The target was Dester_0017, a UPF0235 family protein from Desulfurobacterium. The sequence used may represent one domain of it.

Target sequence: MLQVKKKGEAIEIEVKVQPKASRNKIEKVEEGRLKIKVTVPPEGGKANQKIIELLSKALKVPKRDIDIVKGETSRIKVVRIEGVTLANLQEKLGVKVVKIS

The binder was an antibody Fv with a heavy chain (HC) and a light chain (LC), each numbered sequentially.

Starting design: VH: DVQLQESGPSLVKPSQTLSLTCSVTGDSVTRGSWSWIRKFPGNRLEYMGYVGVDGGAVYNPSLKSRISITRDTSKNQYYLDLNSVTTEDTATYYCANGGGKYWGQGTLVTVSA VL: DIVLTQSPATLSVTPGNSVSLSCRASQSIDYYLHWYQQKSHESPRLLIKAATLLMSGIPSRFSGSGSGTDFTLSINSVETEDFGMYFCQQEDEDIKTFGGGTKLEIK

Computed backbone of the complex, before any changes:
């Protein structure tokens, strides 16, 4: 199940990045994290931009309301998302979620 | 881009209800959360509460018995109602989006007999 | 209740010099701290999100650091437009709270 934290008016999830993949795609949940494939190298701003683009499209949330708050240069990132409920997250990503705080 | 503007009375008598409107352009009030914050004389800021994505509201416990935050999706507005005001409720009132990036200009409300 | 204590209350600086503003939380709030600037007769302006994330359009002379209970806003080479109030805000709970503010003024 995707582990979710609710902090104030926002939701946080962990993302595990698979870099240099054949396509950019939101995959399944592994170990409480959302796996995301990107075609670009894992470091630098391009991977982060692509993750935000994928999540924005999937959740129908503007890019300005999605931030990488930890792990900017790491394969494991913490993503803050405003304007989405746990139900929206579960429905739009096709995953089961559990609130852990 | 996203713009917020407060409107309502600048003077309210003690024991009355303070009612303010925030008009939102450039985004929908159904997307994200929408907050009310006030600034007292002496530069103290107080977060009053918000209306969330699902239309439910969350309030500061210090105000919970007196406060209501609601929205009207057809007008793209959200509202603050603060009941039973006293002179201690004199403040500049701001509306803001939940992320805190967009704020209205603020409206001073004076509570005076 | 999470109390945020900002120090100093007032900081006088000559333009061109650098400053650091402190915010201390009464309990750990991890990185759930934001920094706002408010100039006279203006609305608050979000500078830093989540302790360290500089908002788009904010000059690079601003930076944030810290985690847990101790947080710092740094301004390298203060400019005349930087004078005003600075507030920290926590978001570790549903209801946010603000620090008492630091006034940055010209020396």
């Amino acid at each position: 199940m995707l582990q979710v934290k609710k902090k104030g008016e926002a939701i946080e999830i962990e993302v595990k990045v698979q870099p240099k993949a054949s396509r950019n795609k939101i995959e399944k949940v592994e170990e409480g994290r959302l796996k995301i494939k990107v075609t670009v190298p894992p470091e630098g701003g391009k991977a982060n931009q692509k993750i935000i683009e994928l999540l924005s499209k999937a959740l129908k949330v503007p890019k300005r309301d999605i931030d990488i708050v930890k792990g900017e240069t790491s394969r494991i990132k913490v993503v803050r998302i405003e304007g989405v409920t746990l139900a929206n997250l579960q429905e739009k990503l096709g995953v089961k979620v559990v609130k852990i705080s | 881009d996203v713009q917020l503007q407060e409107s309502g009375p600048s003077l309210v008598k003690p024991s009355q209800t303070l009612s303010l409107t925030c008009s939102v352009t450039g985004d929908s009030v159904t997307r994200g959360s929408w907050s009310w914050i006030r600034k007292f004389p002496g530069n103290r800021l107080e977060y009053m509460g918000y209306v969330g994505v699902d239309g439910g509201a969350v309030y500061n416990p210090s105000l919970k018995s007196r406060i209501s935050i609601t929205r009207d999706t057809s007008k793209n507005q959200y509202y603050l109602d603060l009941n039973s005001v006293t002179t201690e409720d004199t403040a500049t009132y701001y509306c803001a989006n939940g992320g805190g990036k967009y704020w209205g200009q603020g409206t001073l409300v004076t509570v005076s007999a | 209740d999470i109390v945020l204590t900002q120090s100093p209350a007032t900081l006088s600086v000559t333009p061109g010099n650098s400053v650091s503003l402190s915010c201390r939380a009464s309990q750990s709030i991890d990185y759930y701290l934001h920094w706002y600037q408010q100039k006279s007769h203006e609305s608050p302006r979000l500078l830093i999100k989540a302790a360290t994330l500089l908002m788009s359009g904010i000059p690079s002379r601003f930076s944030g650091s810290g985690s847990g209970t101790d947080f710092t806003l740094s301004i390298n080479s203060v400019e005349t437009e930087d004078f005003g109030m600075y507030f920290c805000q926590q978001e570790d709970e549903d209801i946010k709270t603000f620090g008492g503010g630091t006034k940055l003024e010209i020396k």

The site lay mostly on target strands and loops, spanning K5 to E12, P62 to K70 and V78 to N88. Below, binder residues carry HC or LC, and unprefixed residues belong to the target. Every structure and binding effect here was computed, and none was measured. Each variant was built from and compared with the parent, the best design up to that point.

## Variant 1: HC 31 and LC 31

The mutations were R to E at HC position 31 (CDR-H1) and Y to W at LC position 31 (CDR-L1). The arginine had formed a salt bridge with D65 and rested on P62, near R64. The tyrosine had hydrogen-bonded to E12 and lain against V69 and K70.

Predicted affinity decreased sharply, and no reliable pose emerged. Charge reversal beside D65 or loss of the tyrosine hydroxyl could have been responsible.

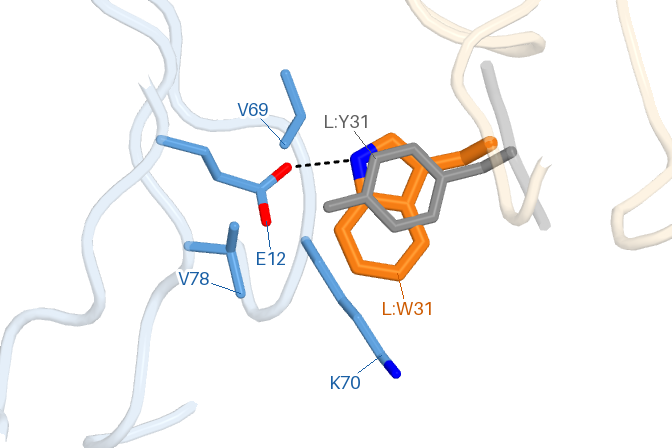
Y to W at LC position 31 near E12, V69 and K70, with the old side chain gray, the new one orange and target residues blue. The close-ups each come from a single predicted structure, whose polar contacts are dashed; a bond that most other predictions lack is treated as absent in the text.

## Variant 2: HC 31

R to W at HC position 31 was made alone, replacing the residue that touched P62 and paired with D65.

This was expected to hurt badly, and the binder could not be placed with confidence. Tryptophan offers ample packing surface but no charge, so the lost salt bridge was a plausible cause.

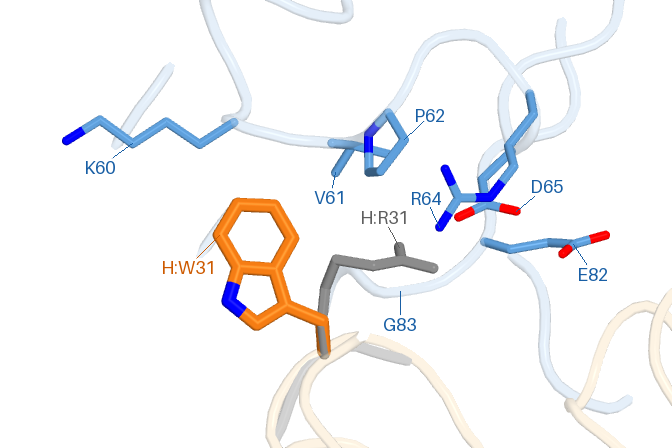
R to W at HC position 31, overlaid on the parent's pose near P62, R64 and D65.

## Variant 3: HC 33 and LC 53

S to R at HC position 33 (CDR-H1) accompanied L to F at LC position 53 (CDR-L2). The serine had hydrogen-bonded to E9, while the leucine had sat against D67 and V69.

A large decrease in predicted affinity followed, with no dependable pose. Either larger side chain might have crowded the interface.

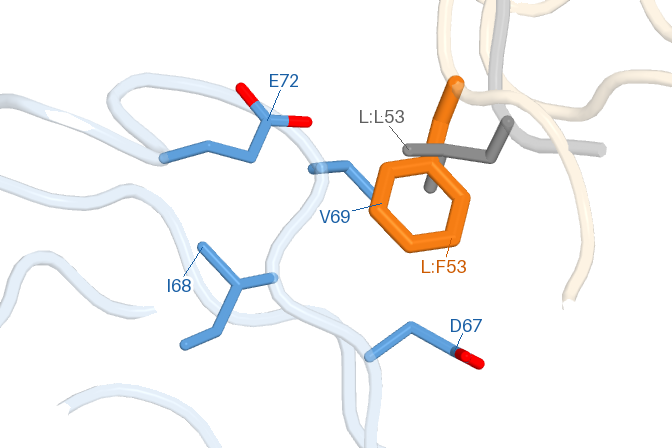
L to F at LC position 53, beside D67 and V69.

## Variant 4: LC 32 and LC 93

This variant combined Y to D at LC position 32 (CDR-L1) with E to N at LC position 93 (CDR-L3). The tyrosine had leaned on K7 and hydrogen-bonded to E12, whereas the glutamate only grazed G8.

Predicted affinity decreased, and the pose was uncertain. Aspartate could have been repelled by E12, though its effect was not isolated.

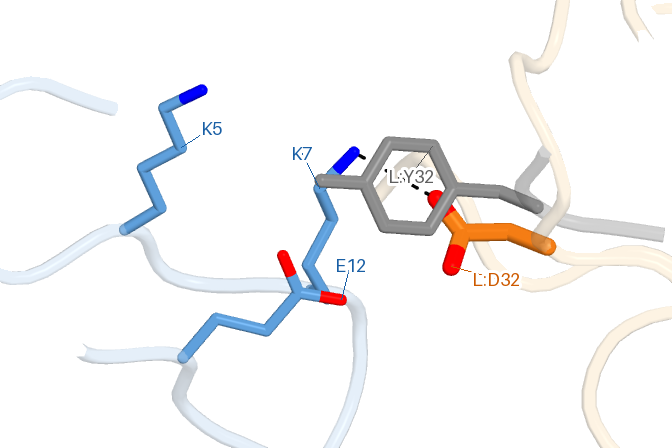
Y to D at LC position 32, near K5, K7 and E12.

## Variant 5: LC 31 and LC 96

Y to F at LC position 31 removed the hydroxyl that bonded to E12. K to L at LC position 96 (CDR-L3) replaced a lysine paired with E9.

The pair was expected to hurt greatly, and gave no trustworthy pose. Both mutations took polar partners away from target glutamates, which are costly to bury unpaired.

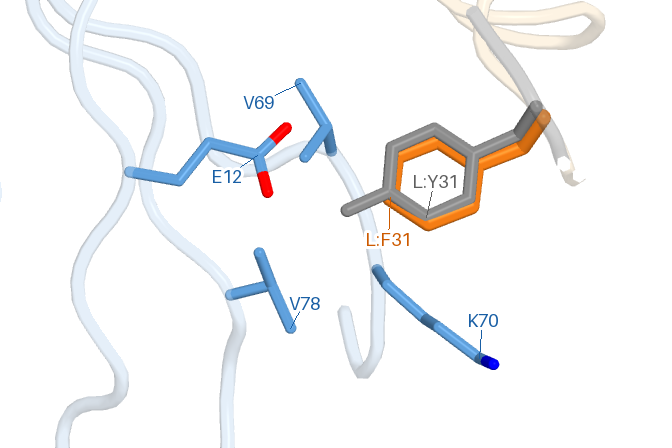
Y to F at LC position 31, near E12, V69 and K70.

## Variant 6: HC 31

R to S at HC position 31 put a small polar residue where arginine had reached P62 and D65.

Predicted affinity decreased steeply, without a well-defined pose. Since small and bulky replacements both fared poorly, this parent probably depended on arginine's charge and reach.

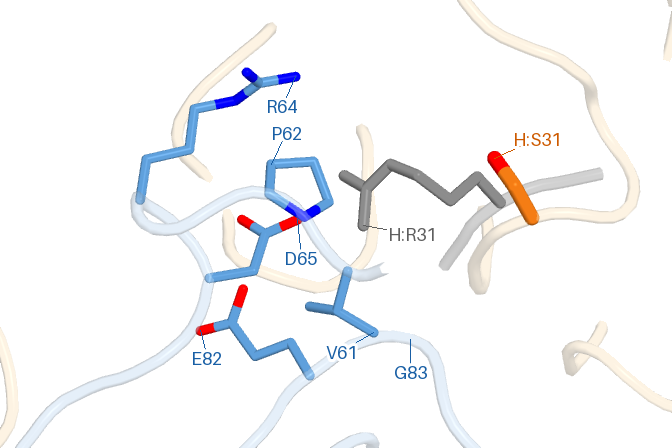
R to S at HC position 31, near P62, R64 and D65.

## Variant 7: LC 32

Y to W at LC position 32 enlarged the ring that had contacted K7 and hydrogen-bonded to E12.

The mutation was expected to hurt severely, and the pose remained unresolved. Aromatic character was evidently insufficient. The broader ring may have fitted poorly or failed to offer E12 a well-placed donor.

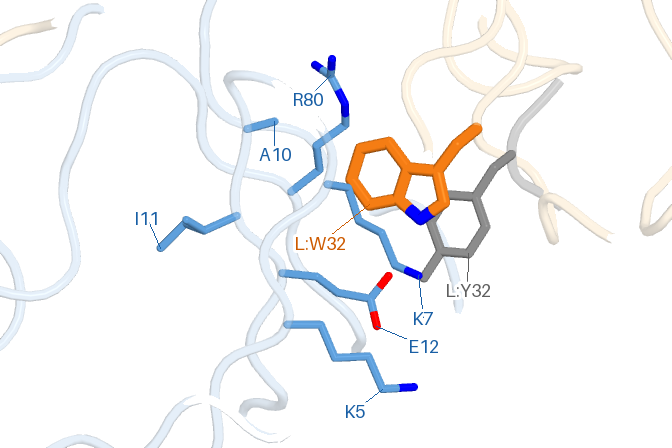
W in place of Y at LC position 32, near K7, E12 and R80.

## Variant 8: LC 50

A to V at LC position 50 (CDR-L2) added bulk to a residue resting on V69.

Predicted affinity increased, and this variant became the parent. Valine kept the V69 contact and also reached R80, probably filling spare room with nonpolar surface. The gain came although HC Y102 lost touch with R64, and LC L53 with V69.

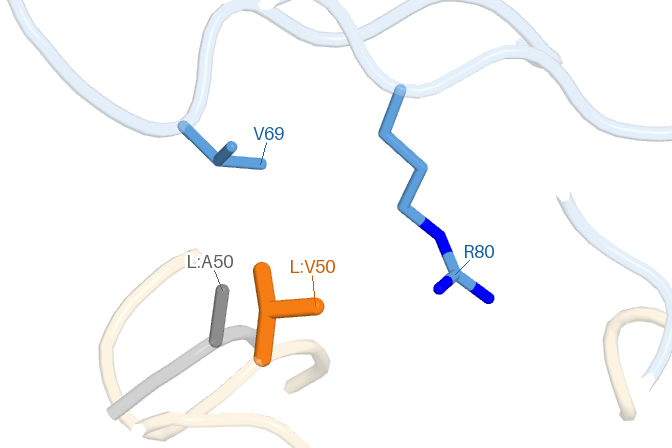
A to V at LC position 50, beside V69 and R80.

## Variant 9: HC 31 and HC 54

R to G at HC position 31 was paired with D to I at HC position 54 (CDR-H2). The arginine had engaged P62 and D65, while the aspartate had no consistent target contact.

Predicted affinity decreased heavily, and no credible pose was found. This matched the earlier losses of HC R31, leaving the isoleucine's effect unknown.

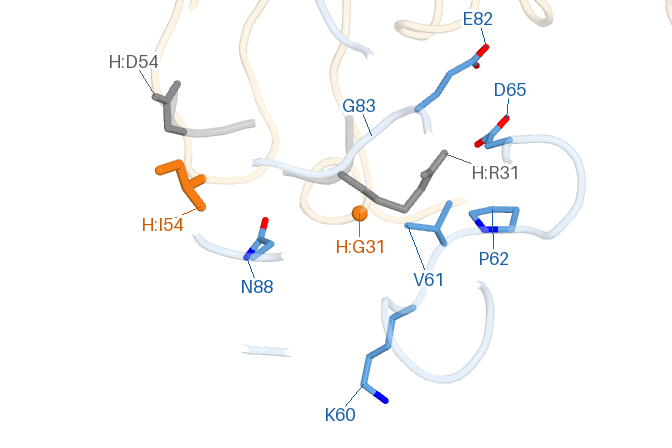
R to G at HC position 31 and D to I at HC position 54, with P62, D65, G83 and N88.

## Variant 10: HC 32 and LC 32

The mutations were G to R at HC position 32 (CDR-H1) and Y to R at LC position 32. The glycine had only brushed G83, and the tyrosine had contacted K7 and E12.

Predicted affinity increased greatly, and both were carried forward. HC R32 formed a salt bridge with D65. LC R32 formed one with E12 and packed against K7, despite the positive charges of K5 and K7. LC E93 gained a backbone hydrogen bond to G8, while LC K49 lost E82. The new charge pairs probably drove the gain, though their shares were not separated.

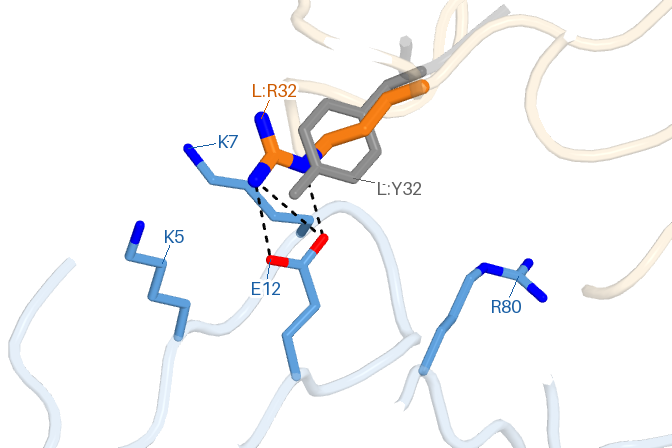
Y to R at LC position 32, among K5, K7, E12 and R80.

## Variant 11: HC 98 and LC 92

G to R at HC position 98 (CDR-H3) came with D to N at LC position 92 (CDR-L3). The glycine had scarcely met E9, and the aspartate had paired with K7.

Together they were expected to hurt substantially. The arginine pressed against G8 and E9 and hydrogen-bonded to the G8 backbone, but the asparagine hardly reached K7. The HC R32–D65 and HC Y50–K6 bonds also disappeared, suggesting that added bulk shifted the heavy chain.

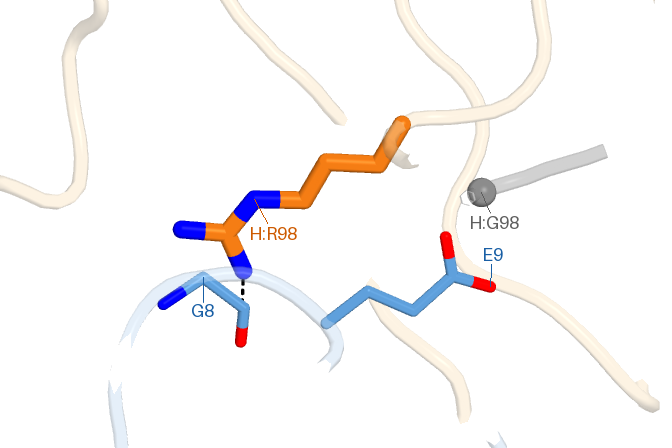
G to R at HC position 98, next to G8 and E9.

## Variant 12: LC 49 and LC 53

K to E at LC framework position 49 was combined with L to Q at LC position 53. The lysine, close to R80, had paired with D67 and hydrogen-bonded to the R64 backbone. The leucine had rested on D67.

The decrease in predicted affinity was large. Glutamate formed a salt bridge with R80 but sat near D67 and E82, while glutamine bonded to the I68 backbone. Repulsion from those acidic neighbors may have outweighed the new bonds.

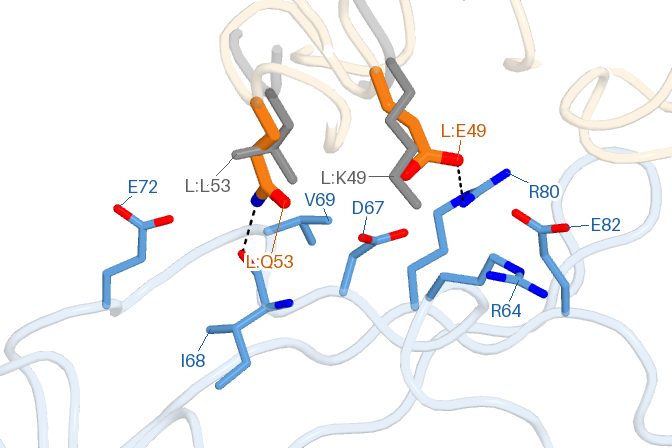
K to E at LC position 49 and L to Q at LC position 53, with D67, I68, R80 and E82.

## Variant 13: LC 31 and LC 96

This variant carried Y to N at LC position 31 and K to R at LC position 96. The tyrosine had contacted E12, V69 and K70, and the lysine had touched G8 and paired with E9.

Predicted affinity decreased markedly. Asparagine bonded to the V69 backbone but lost the ring's packing and the E12 bond. Arginine retained E9 but came near the like-charged R80. Either change could have explained the drop.

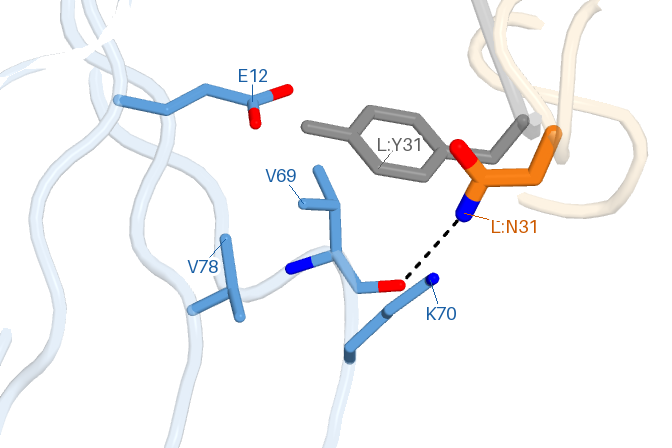
Y to N at LC position 31, near E12, V69 and K70.

## Variant 14: LC 32

R to Q at LC position 32 neutralized the residue that paired with E12 and lay near K5 and K7.

This single mutation was expected to hurt a great deal. Glutamine still packed against K7 and hydrogen-bonded to E12 and R80. The salt bridge therefore seemed worth more than neutral bonds, even with lysines nearby.

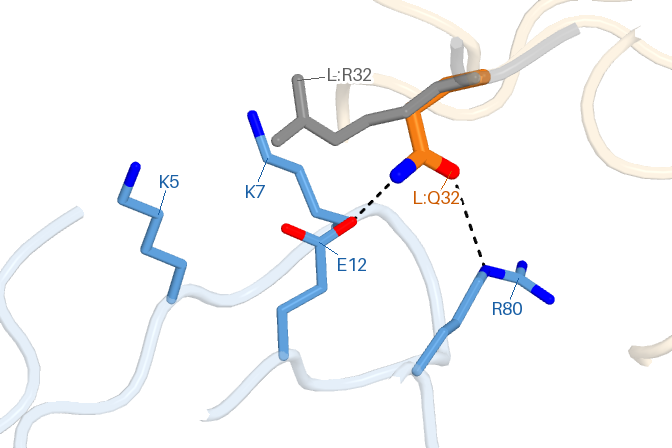
R to Q at LC position 32, among K5, K7, E12 and R80.

## Variant 15: LC 49

K to R at LC position 49 preserved the charge of the residue contacting D67 and the R64 backbone.

Predicted affinity was essentially unchanged, and the parent was kept. Arginine held the D67 salt bridge but lost the backbone bond, while HC K101 picked up R64, D65 and E82. Either basic residue appeared adequate opposite D67.

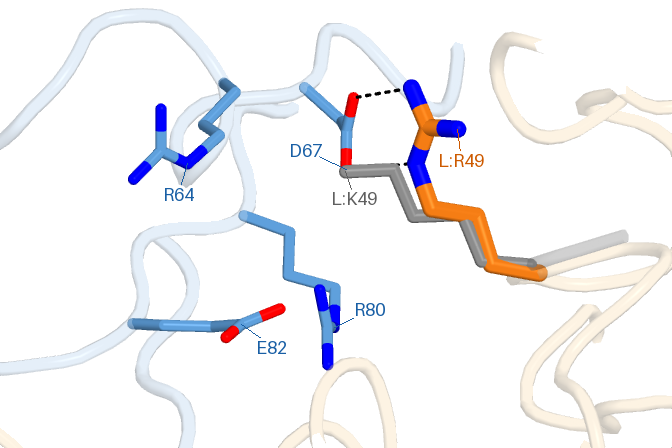
K to R at LC position 49, near R64, D67, R80 and E82.

## Variant 16: HC 98 and LC 30

G to E at HC position 98 accompanied D to Q at LC position 30 (CDR-L1). The glycine had been just within reach of E9, and the aspartate had formed a salt bridge with K70.

Predicted affinity decreased by a wide margin. Glutamate packed against G8 and E9 and bonded to the E9 backbone, but glutamine made no lasting contact. HC Y50 lost K6 and E9, and HC V53 lost G83. Crowding and the missing K70 pair were both possible causes.

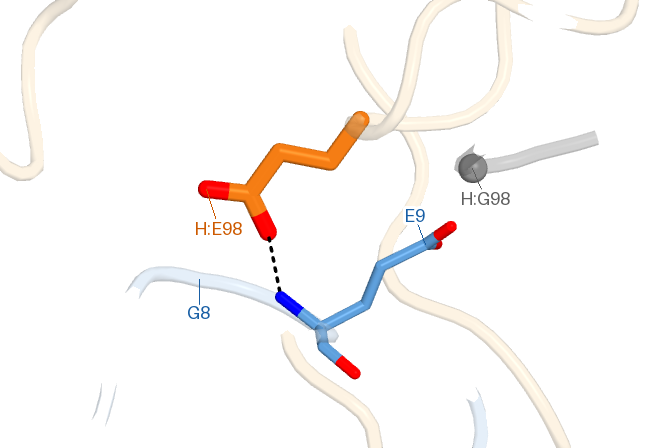
G to E at HC position 98, next to G8 and E9.

## Variant 17: HC 98 and LC 94

The mutations were G to N at HC position 98, at the edge of E9, and D to Y at LC position 94 (CDR-L3), where aspartate had paired with K6.

The combination was expected to hurt strongly. Asparagine lay against E9, and tyrosine traded the salt bridge for packing on K6 and G8. As with every replacement of HC G98, the HC Y50–K6 bond vanished, hinting at limited room. However, each of those variants also removed an LC aspartate, so the causes stayed entangled.

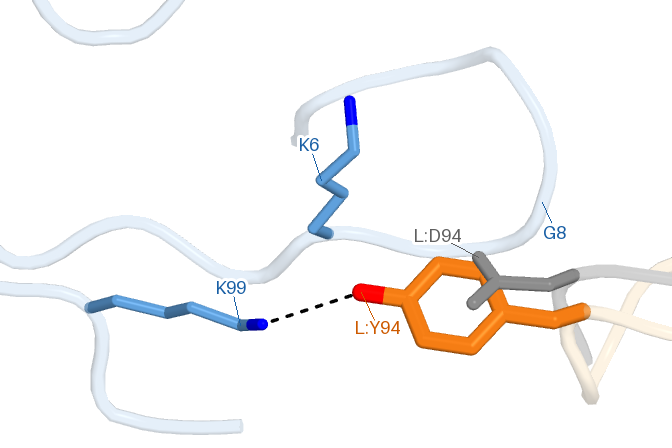
D to Y at LC position 94, near K6 and G8.

## Variant 18: HC 33 and HC 102

S to H at HC position 33 was paired with Y to S at HC position 102 (CDR-H3). In this parent, the serine rested on E9 and the tyrosine had no persistent target contact.

Predicted affinity increased, and both mutations were kept. Histidine hydrogen-bonded to the E9 backbone and packed against E9 and G83, while HC S102 stayed clear of the target. HC K101 gained salt bridges with D65 and E82, and LC K49 regained E82. The compact ring may have fitted where the longer arginine of variant 3 did not, but neither mutation was tested alone.

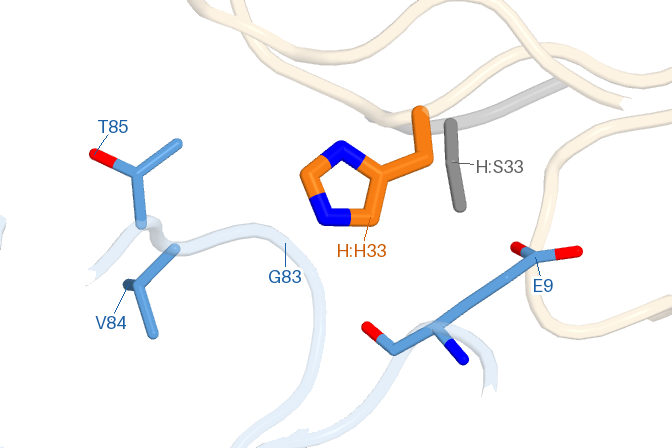
S to H at HC position 33, near E9, G83 and T85.

## Final design and target preferences

Variant 18 was the best overall, with a confidently modelled interface and much higher predicted affinity than the start. It differed from the start by HC R32, H33 and S102, and LC R32 and V50.

Final design: VH: DVQLQESGPSLVKPSQTLSLTCSVTGDSVTRRHWSWIRKFPGNRLEYMGYVGVDGGAVYNPSLKSRISITRDTSKNQYYLDLNSVTTEDTATYYCANGGGKSWGQGTLVTVSA VL: DIVLTQSPATLSVTPGNSVSLSCRASQSIDYRLHWYQQKSHESPRLLIKVATLLMSGIPSRFSGSGSGTDFTLSINSVETEDFGMYFCQQEDEDIKTFGGGTKLEIK

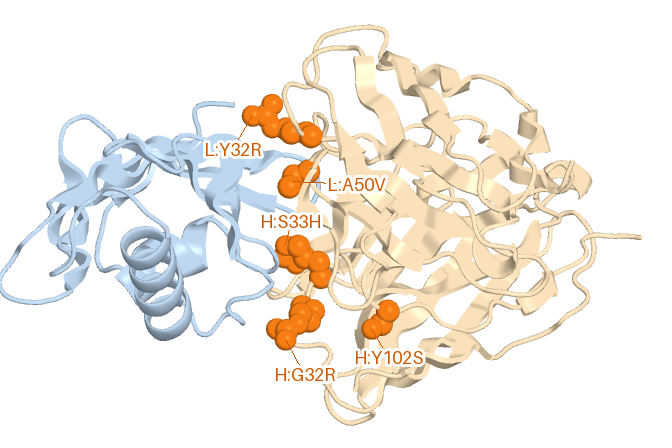
The final complex, with the target pale blue, the binder pale orange and side chains that differ from the start as orange spheres.

The predictions favored matching the target's charges residue by residue. On the acidic side, E12 suited arginine at LC 32 alongside the hydroxyl of LC Y31, and D67 accepted lysine or arginine at LC 49. E9 was surrounded by LC K96 and HC H33, Y47 and Y50. D65 consistently drew a basic partner: initially HC R31, later HC R32 and finally HC K101, by which time HC R32 rested on P62. On the basic side, LC D94, D92, D30 and E91 paired with K6, K7, K70 and R80, respectively.

Packing favored valine over alanine at LC 50, with tyrosine retained at LC 31 against V69 and K70. The predictions argued against replacing HC R31, at least in the early parents, and against tryptophan or glutamine at LC 32. On evidence from paired mutations only, they also disfavored acidic residues at LC 32 or 49, any side chain at HC 98, and removing the LC aspartates that met target lysines.